Target, the protein translation factor SUI1 homolog from a Candidatus Bathyarchaeota archaeon: MAGEEDLTFEDELRHLDRESSHVTVRLALRRFGRPMTLIEVHGVPKNDPSLDKMAHLMKQNLATGGTVKDGVIELQGDFRQRLKPLLVKLGFTDERIEILD

Starting binder, a nanobody (VHH) numbered sequentially along its chain: EVQLVESGGGLVQPGGSLRLSCAASGRTFNTIIMGWYRQAPGKGRELVAGINVFLNRIGYADSVKGRFTISRDNAKNTLYLQMNSLRPEDTAVYYCAFEVLKVTPGGLSDETYWGQGTLVTVSS

Here is the predicted structure of the unmutated complex.
């Protein structure tokens, strides 16, 4: 059983460096009031390939469309309340996830 | 459905060097963590070095800092461990591990895949 409650592989790695990882999640409204979720990962270059990988995972998990534009992940819909579990799985601690109004 | 194959182990004298390789195949693009573990005879498995590939974070156990270097080649889907200044206490079976995120609409889980291991023996 790989799910022992004491430690996971993720937990062992997360202890090592958490200072440079920070993500903000905010809402933007488009034409006709349609919501978009904007995700910025601070400390990552805007052309970093990991952004496309993150966007791909987000689109799969949330069953939505989106793109990466100028280093910002844009998702169709308001996912401010649903993104945290995925961000935690990617290695962001709860304190490093800032959800804005 | 990730397969990991380690290579590069062997017998080396104290102070020597070895480079381990871990070739990955299968569905690896959702990998979030890549790492090297080791298990000495009669001891538990311990984390030696790891990479969080989304945050580009690298960590090392205190016992290997300054001597071991983890790296990867994304084009070859291969993880490396360069081991320098080897000591008898580094003797162990070394395992490559990938933690892969499984993502579906509304579902998240992960699974860790392990290689079969490669033996490193440091002895005079």
């Amino acid at each position: 059983m790989a799910g022992e409650e004491d430690l996971t592989f993720e937990d062992e790695l997360r202890h090592l460096d958490r200072e440079s990882s920070h993500v903000t999640v905010r809402l933007a409204l488009r034409r006709f009031g349609r919501p978009m979720t904007l995700i910025e990962v601070h400390g990552v270059p805007k052309n970093d390939p990991s952004l496309d990988k993150m966007a791909h995972l987000m689109k799969q998990n949330l069953a939505t469309g989106g793109t990466v534009k100028d280093g910002v992940i844009e998702l169709q819909g308001d996912f401010r309340q649903r993104l945290k579990p995925l961000l935690v799985k990617l290695g962001f601690t709860d304190e490093r996830i800032e959800i804005l109004d | 459905e990730v397969q990991l194959v380690e290579s590069g182990g062997g017998l080396v004298q104290p102070g020597g060097s070895l480079r381990l390789s871990c070739a990955a195949s299968g569905r690896t693009f959702n990998t979030i963590i890549m790492g090297w573990y080791r298990q000495a005879p009669g001891k538990g498995r311990e984390l030696v070095a790891g990479i969080n590939v989304f945050l580009n974070r690298i960590g090392y156990a205190d016992s290997v800092k300054g001597r071991f270097t983890i790296s990867r080649d994304n084009a070859k889907n291969t993880l490396y461990l360069q081991m320098n200044s080897l000591r008898p206490e580094d003797t162990a079976v070394y395992y490559c591990a990938f933690e892969v995120l499984k993502v579906t609409p509304g579902g998240l889980s992960d699974e860790t895949y392990w290689g079969q291991g490669t033996l490193v023996t440091v002895s005079s």

All structures and effects on binding were computed predictions, not measurements.

## Mutant 1

With G35->Y, G107->L and L108->F in the starting design, computed binding went down. In CDR1, G35 had only grazed target F9, whereas Y35 hydrogen-bonded to target R14. In CDR3, L107 kept the backbone hydrogen bond to target N61, and F108 stayed against target P85 and L86 while trading N61 for K89. Binder I33 lost target L13. The added bulk may have disturbed the fit, but no replacement could be singled out.

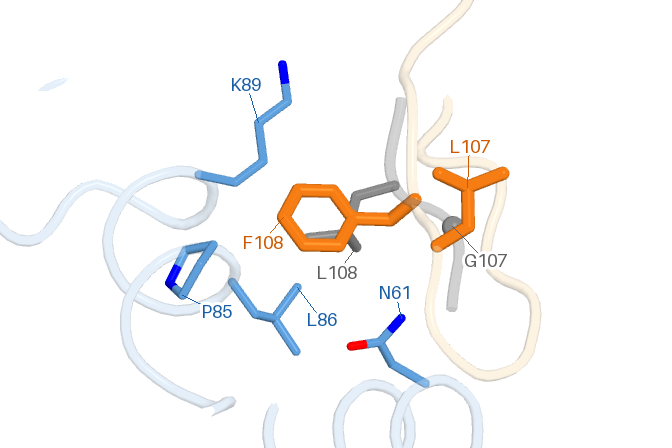
L108->F and G107->L near target N61, P85, L86 and K89, with old side chains gray, new ones orange and target residues blue. Throughout, dashed lines are the polar contacts of just the one model drawn; only those that persist from model to model count as bonds in the text.

## Mutant 2

Computed binding fell steeply when the starting design received N30->Y, F54->Y and G106->H. Originally, N30 in CDR1 lay against target L57, F54 in CDR2 against target K53, M54, L57 and L90, and G106 in CDR3 bonded backbone to backbone with target N61. The mutant could not be placed reliably, so its contacts were unknown.

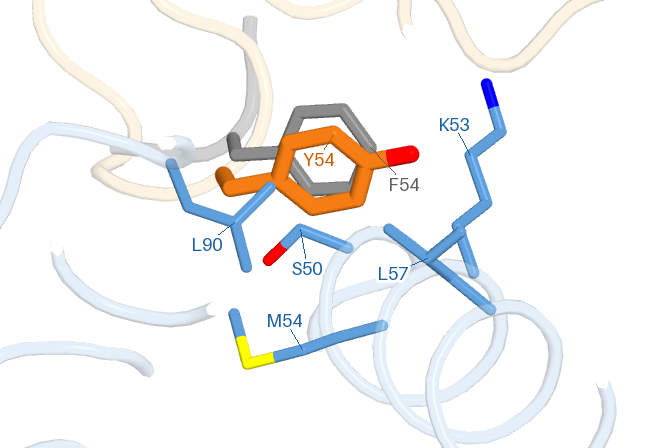
F54->Y among target S50, K53, M54, L57 and L90.

## Mutant 3

Pairing F54->Y with P105->L sent computed binding far below that of the starting design. Binder Y54 retained the phenylalanine's packing partners and made a backbone hydrogen bond to target S50. In CDR3, L105 rested on target A63, which proline had only skimmed, and V103 lost target Q60. These small changes did not explain the drop. A hydroxyl in a largely nonpolar patch, or the loss of proline's rigidity, may have been costly.

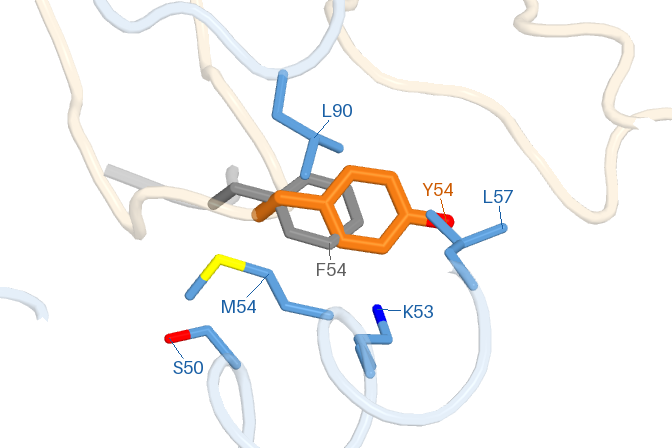
F54->Y beside target S50, K53, M54, L57 and L90.

## Mutant 4

G35->S alone lowered computed binding sharply from the starting design. The CDR1 glycine had been just within reach of target F9, and the serine mutant gave no dependable binding geometry. Since the mutant carrying Y35 had also fared worse, this position may need glycine's small size or backbone freedom.

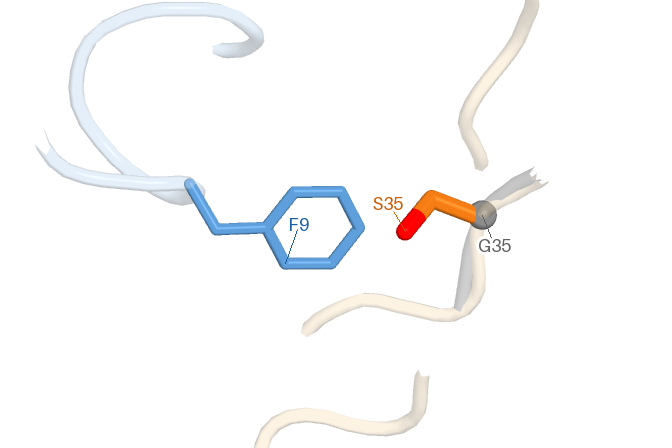
G35->S near target F9, overlaid on the earlier design's pose.

## Mutant 5

R57->L, L101->F and G106->Y together brought computed binding far down from the start. Binder R57 in CDR2 had formed a salt bridge with target D17 and a hydrogen bond to target S20, neither of which a leucine side chain can supply. In CDR3, L101 had touched target K89 and G106 had bonded to target N61. The new complex was too uncertain to show which change mattered.

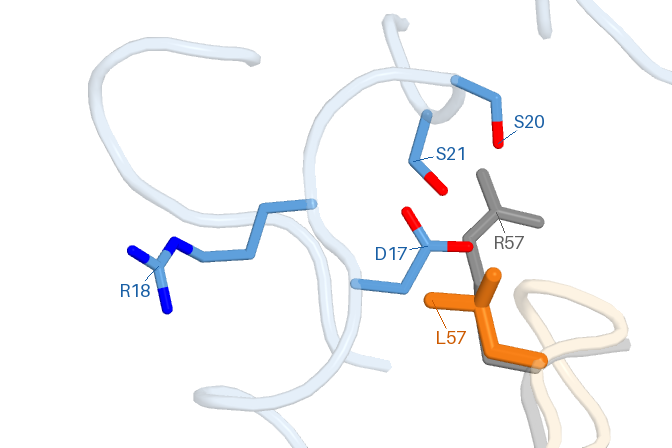
R57->L near target D17, R18, S20 and S21, overlaid on the earlier design's pose.

## Mutant 6

After N52->T, computed binding stayed about level with the starting design. The CDR2 asparagine had hydrogen-bonded to the backbone of target L90, while threonine only brushed target L13. Binder L55 also lost target G91. Neither lost contact appeared essential, and the replacement was not kept.

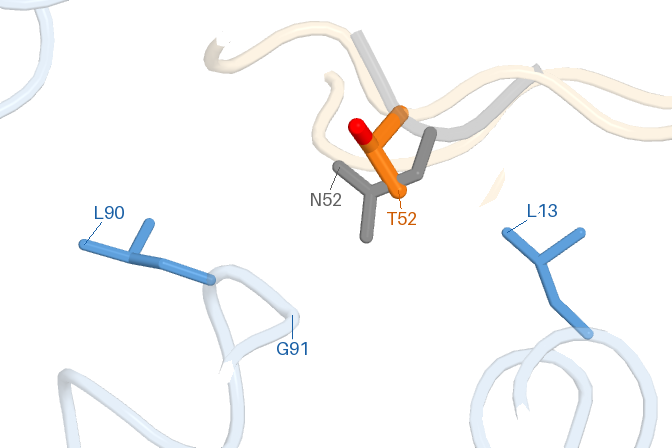
N52->T with target L13, L90 and G91.

## Mutant 7

N52->G left computed binding essentially unchanged. As with threonine, the bond to target L90 disappeared, along with the contact between binder L55 and target G91. Removing the side chain at no apparent cost suggested that asparagine had contributed little. The starting sequence remained the best design so far.

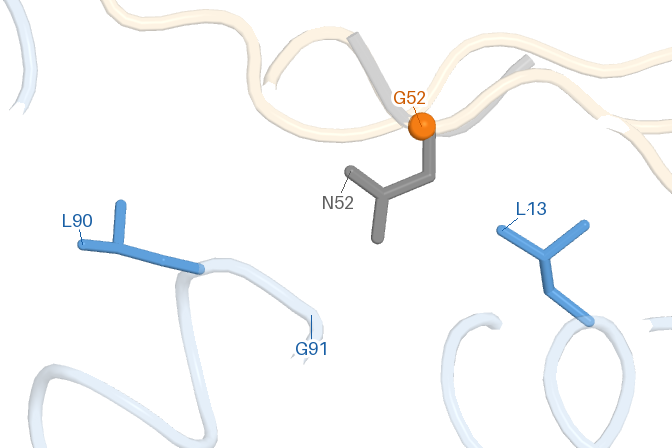
N52->G with target L13, L90 and G91.

## Mutant 8

The replacements G59->K and G106->L produced a large fall in computed binding from the start. Binder G59 in CDR2 had lightly touched target L16, and binder G106 had paired with the backbone of target N61. No trustworthy arrangement emerged for the mutant. Either glycine may have allowed a close approach or a backbone shape that larger residues disfavor.

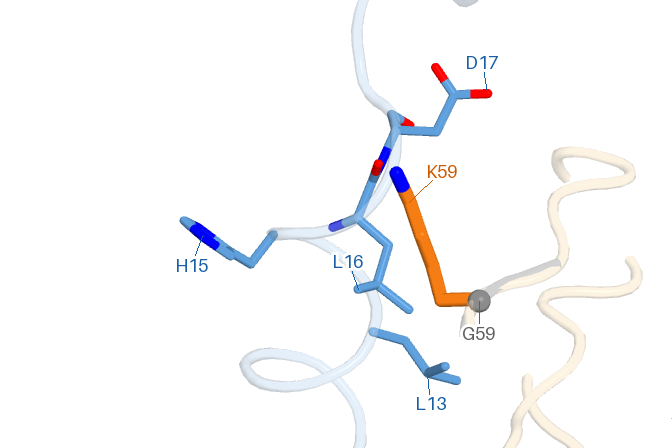
G59->K near target L13, H15, L16 and D17, overlaid on the earlier design's pose.

## Mutant 9

With N52->R and T104->S, computed binding went up from the start, and this mutant became the best design so far. Binder R52 gave up the bond to target L90 and lay against target L13 and G91, despite the nearby positive charge of target R14. Binder R57 shifted its packing from target D17 to E19 and bonded to that residue's backbone. In CDR3, S104 preserved the backbone bond to target N61. Arginine's reach may have helped, although neither replacement was tested alone.

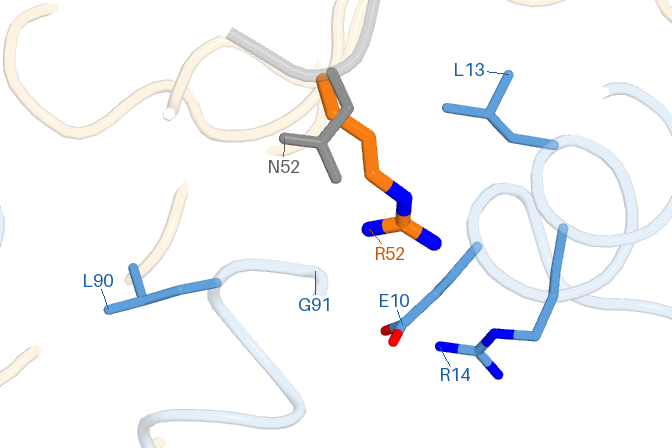
N52->R among target E10, L13, R14, L90 and G91.

## Mutant 10

Adding R52->Y, A97->P and D110->E to mutant 9 made no appreciable difference to computed binding, and none was retained. Binder Y52 kept target L13 and G91, added R14 and D17, and bonded to the R14 backbone. In CDR3, P97 touched target F9 as alanine had. Binder E110 kept the salt bridge to target K89 but approached the negative target E10, so relief of one repulsion may have been offset by another.

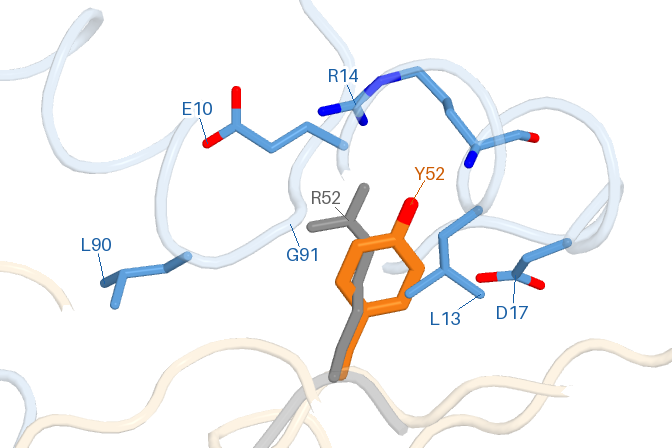
R52->Y among target E10, L13, R14, D17, L90 and G91.

## Mutant 11

The single replacement I33->L raised computed binding above that of mutant 9 and was carried forward. In CDR1, isoleucine had contacted target F9, E10 and L13, while leucine touched only F9 and E10. Binder R57 also lost its bond to the target E19 backbone. The contacts did not account for the gain, though leucine's different branching may have suited this helix face better.

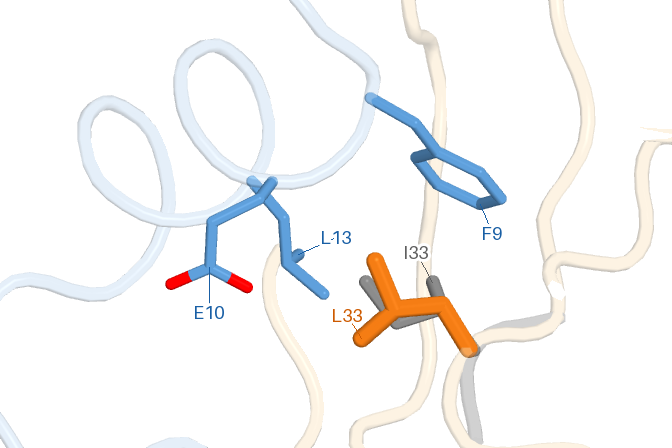
I33->L against target F9, E10 and L13.

## Mutant 12

Computed binding rose when F29->S, F54->M and G107->S were added to mutant 11, making this the best design so far. In CDR1, F29 had by then no stable contact, whereas S29 made a backbone hydrogen bond to target K53. Binder M54 held target K53, M54 and L90 but released L57 and S50. Its neighbor L55 left target G91, settled against target V44 and S50, and took over the backbone bond to S50. Binder S107 still bonded to target N61. Flexible methionine may have let CDR2 settle better, but its share was not isolated.

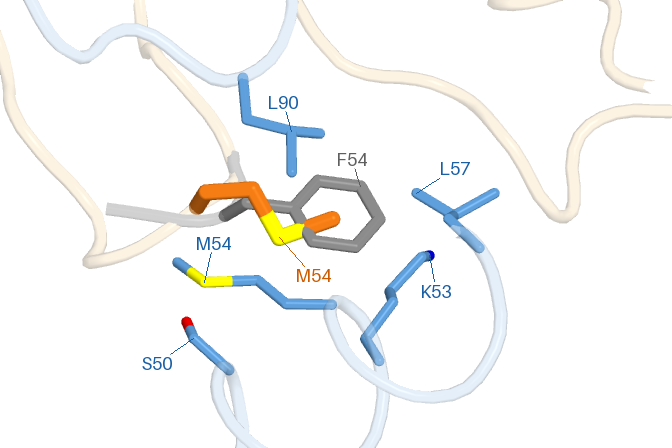
F54->M among target S50, K53, M54, L57 and L90.

## Mutant 13

M54->L with G59->R took computed binding down from mutant 12. Binder L54 kept methionine's partners and added target S50. Where glycine had made only glancing contact, binder R59 lay on target L16 and formed a salt bridge with target D17, while binder R57 lost its own bridge to D17. The arginines may have competed for one carboxylate, though the branched leucine could also have contributed.

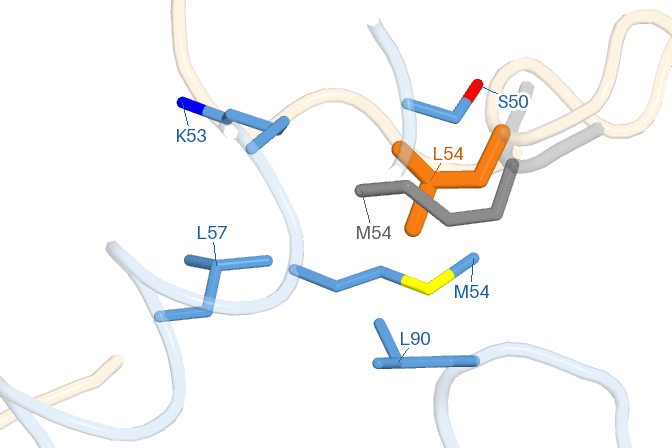
M54->L among target S50, K53, M54, L57 and L90.

## Mutant 14

On introducing S29->W, R52->A and G59->V into mutant 12, computed binding dropped a long way. Binder W29 kept the backbone bond to target K53. Binder R52 had by now been salt-bridged to target E10 and touching target G91, and alanine did neither. Binder V59 pressed against target L13, L16 and D17, while framework L47 lost target F9. Binder E99 and D110 came close to target E10, suggesting repulsion with no arginine to offset it.

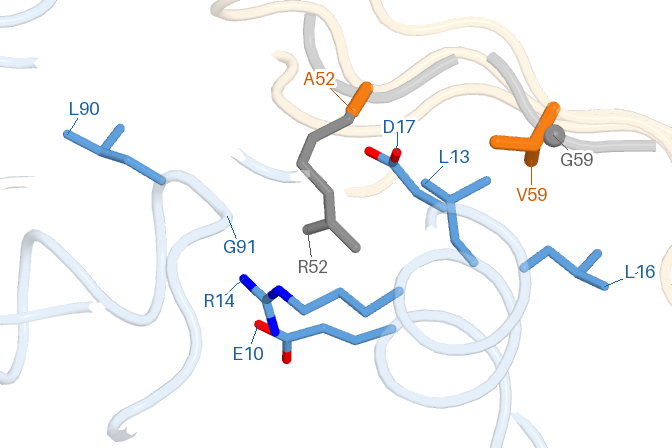
G59->V and R52->A near target E10, L13, R14, L16, D17 and G91.

## Mutant 15

G50->Y, F98->Y and P105->K drove computed binding far below that of mutant 12. In CDR2, G50 had scarcely reached target L13, whereas Y50 packed there and hydrogen-bonded to target D17. Binder R52 switched its salt bridge from target E10 to D17, binder L33 lost target E10, and binder L47 lost target F9. In CDR3, Y98 made no lasting contact and K105 stayed on target A63. The ring at position 50 may have displaced more useful contacts than it supplied.

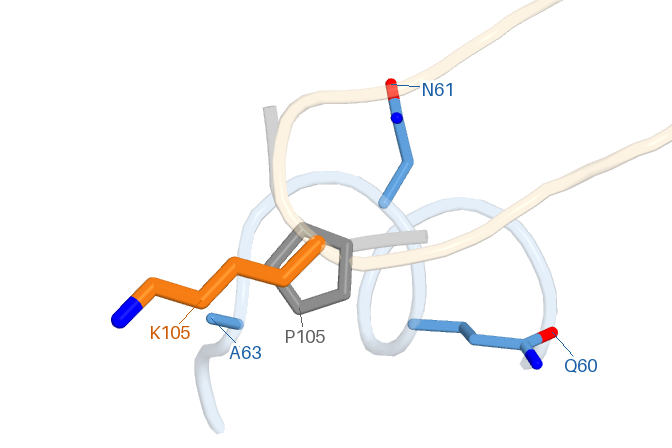
P105->K beside target Q60, N61 and A63.

## Mutant 16

Computed binding went down heavily from mutant 12 with L33->F, R52->G and R57->K. Binder F33 lay on target R14 instead of F9 and E10. Binder G52 lost the salt bridge to target E10, and binder K57 touched target D17 without bridging to it. The nanobody shifted on the target, with framework Y37 leaving target F9 and E12 for E10. Together, the replacements appeared to have upset its alignment along this helix.

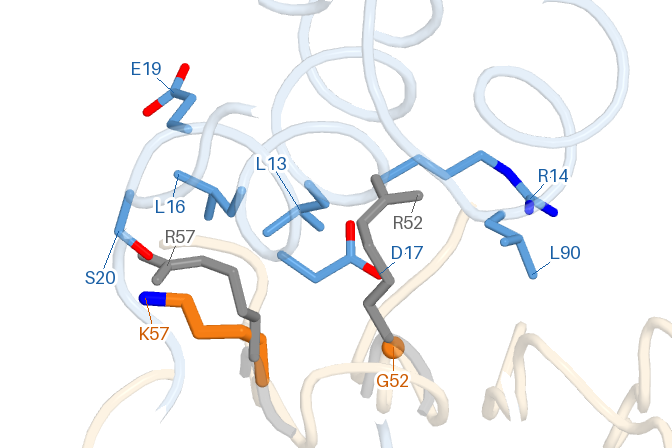
R57->K and R52->G near target L13, R14, L16, D17, E19 and S20.

## Final design

Mutant 12 was the best overall, with computed binding far above the start. It carried F29->S, I33->L, N52->R, F54->M, T104->S and G107->S.

Final sequence: EVQLVESGGGLVQPGGSLRLSCAASGRTSNTILMGWYRQAPGKGRELVAGIRVMLNRIGYADSVKGRFTISRDNAKNTLYLQMNSLRPEDTAVYYCAFEVLKVSPGSLSDETYWGQGTLVTVSS

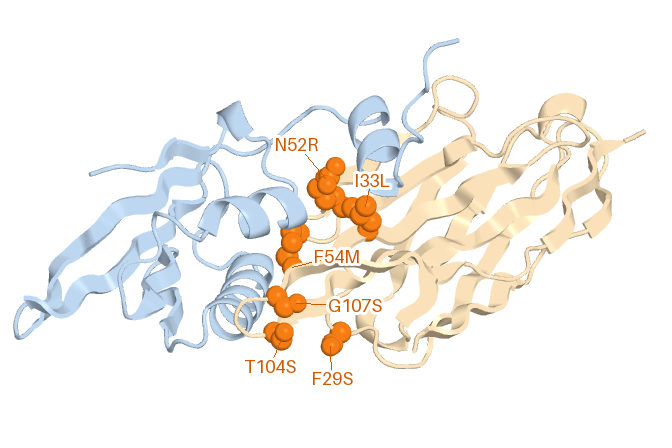
The whole final complex, with the target pale blue, the binder pale orange and side chains that differ from the start as orange spheres.

## What the predictions favored

Along the target helix bearing F9 to L16, the predictions favored close, mostly nonpolar packing from binder L33, Y37, L47 and A97, with Y37 also hydrogen-bonding to target E12. Leucine at 33 was the only replacement shown to raise computed binding on its own. Binder R52 and R57 paired with the acidic target E10 and D17. Position 52 was fairly tolerant, whereas both mutants lacking R57 fared far worse, each with other replacements present.

At the patch around target K53, M54, L90 and F92, the favored design had hydrophobic methionine at binder 54 and leucine at 55. CDR3 held target N61 through the backbone of the small residues S104, G106 and S107, set nonpolar L108 against target P85 and L86, and paired acidic D110 with target K89.

The predictions argued against enlarging binder glycines 35, 50, 59 and 106, and against tyrosine at 54, although only position 35 was tested alone. Extra contacts from larger side chains did not raise computed binding in mutants that also lost packing on target F9 or the existing salt bridges to target E10 and D17.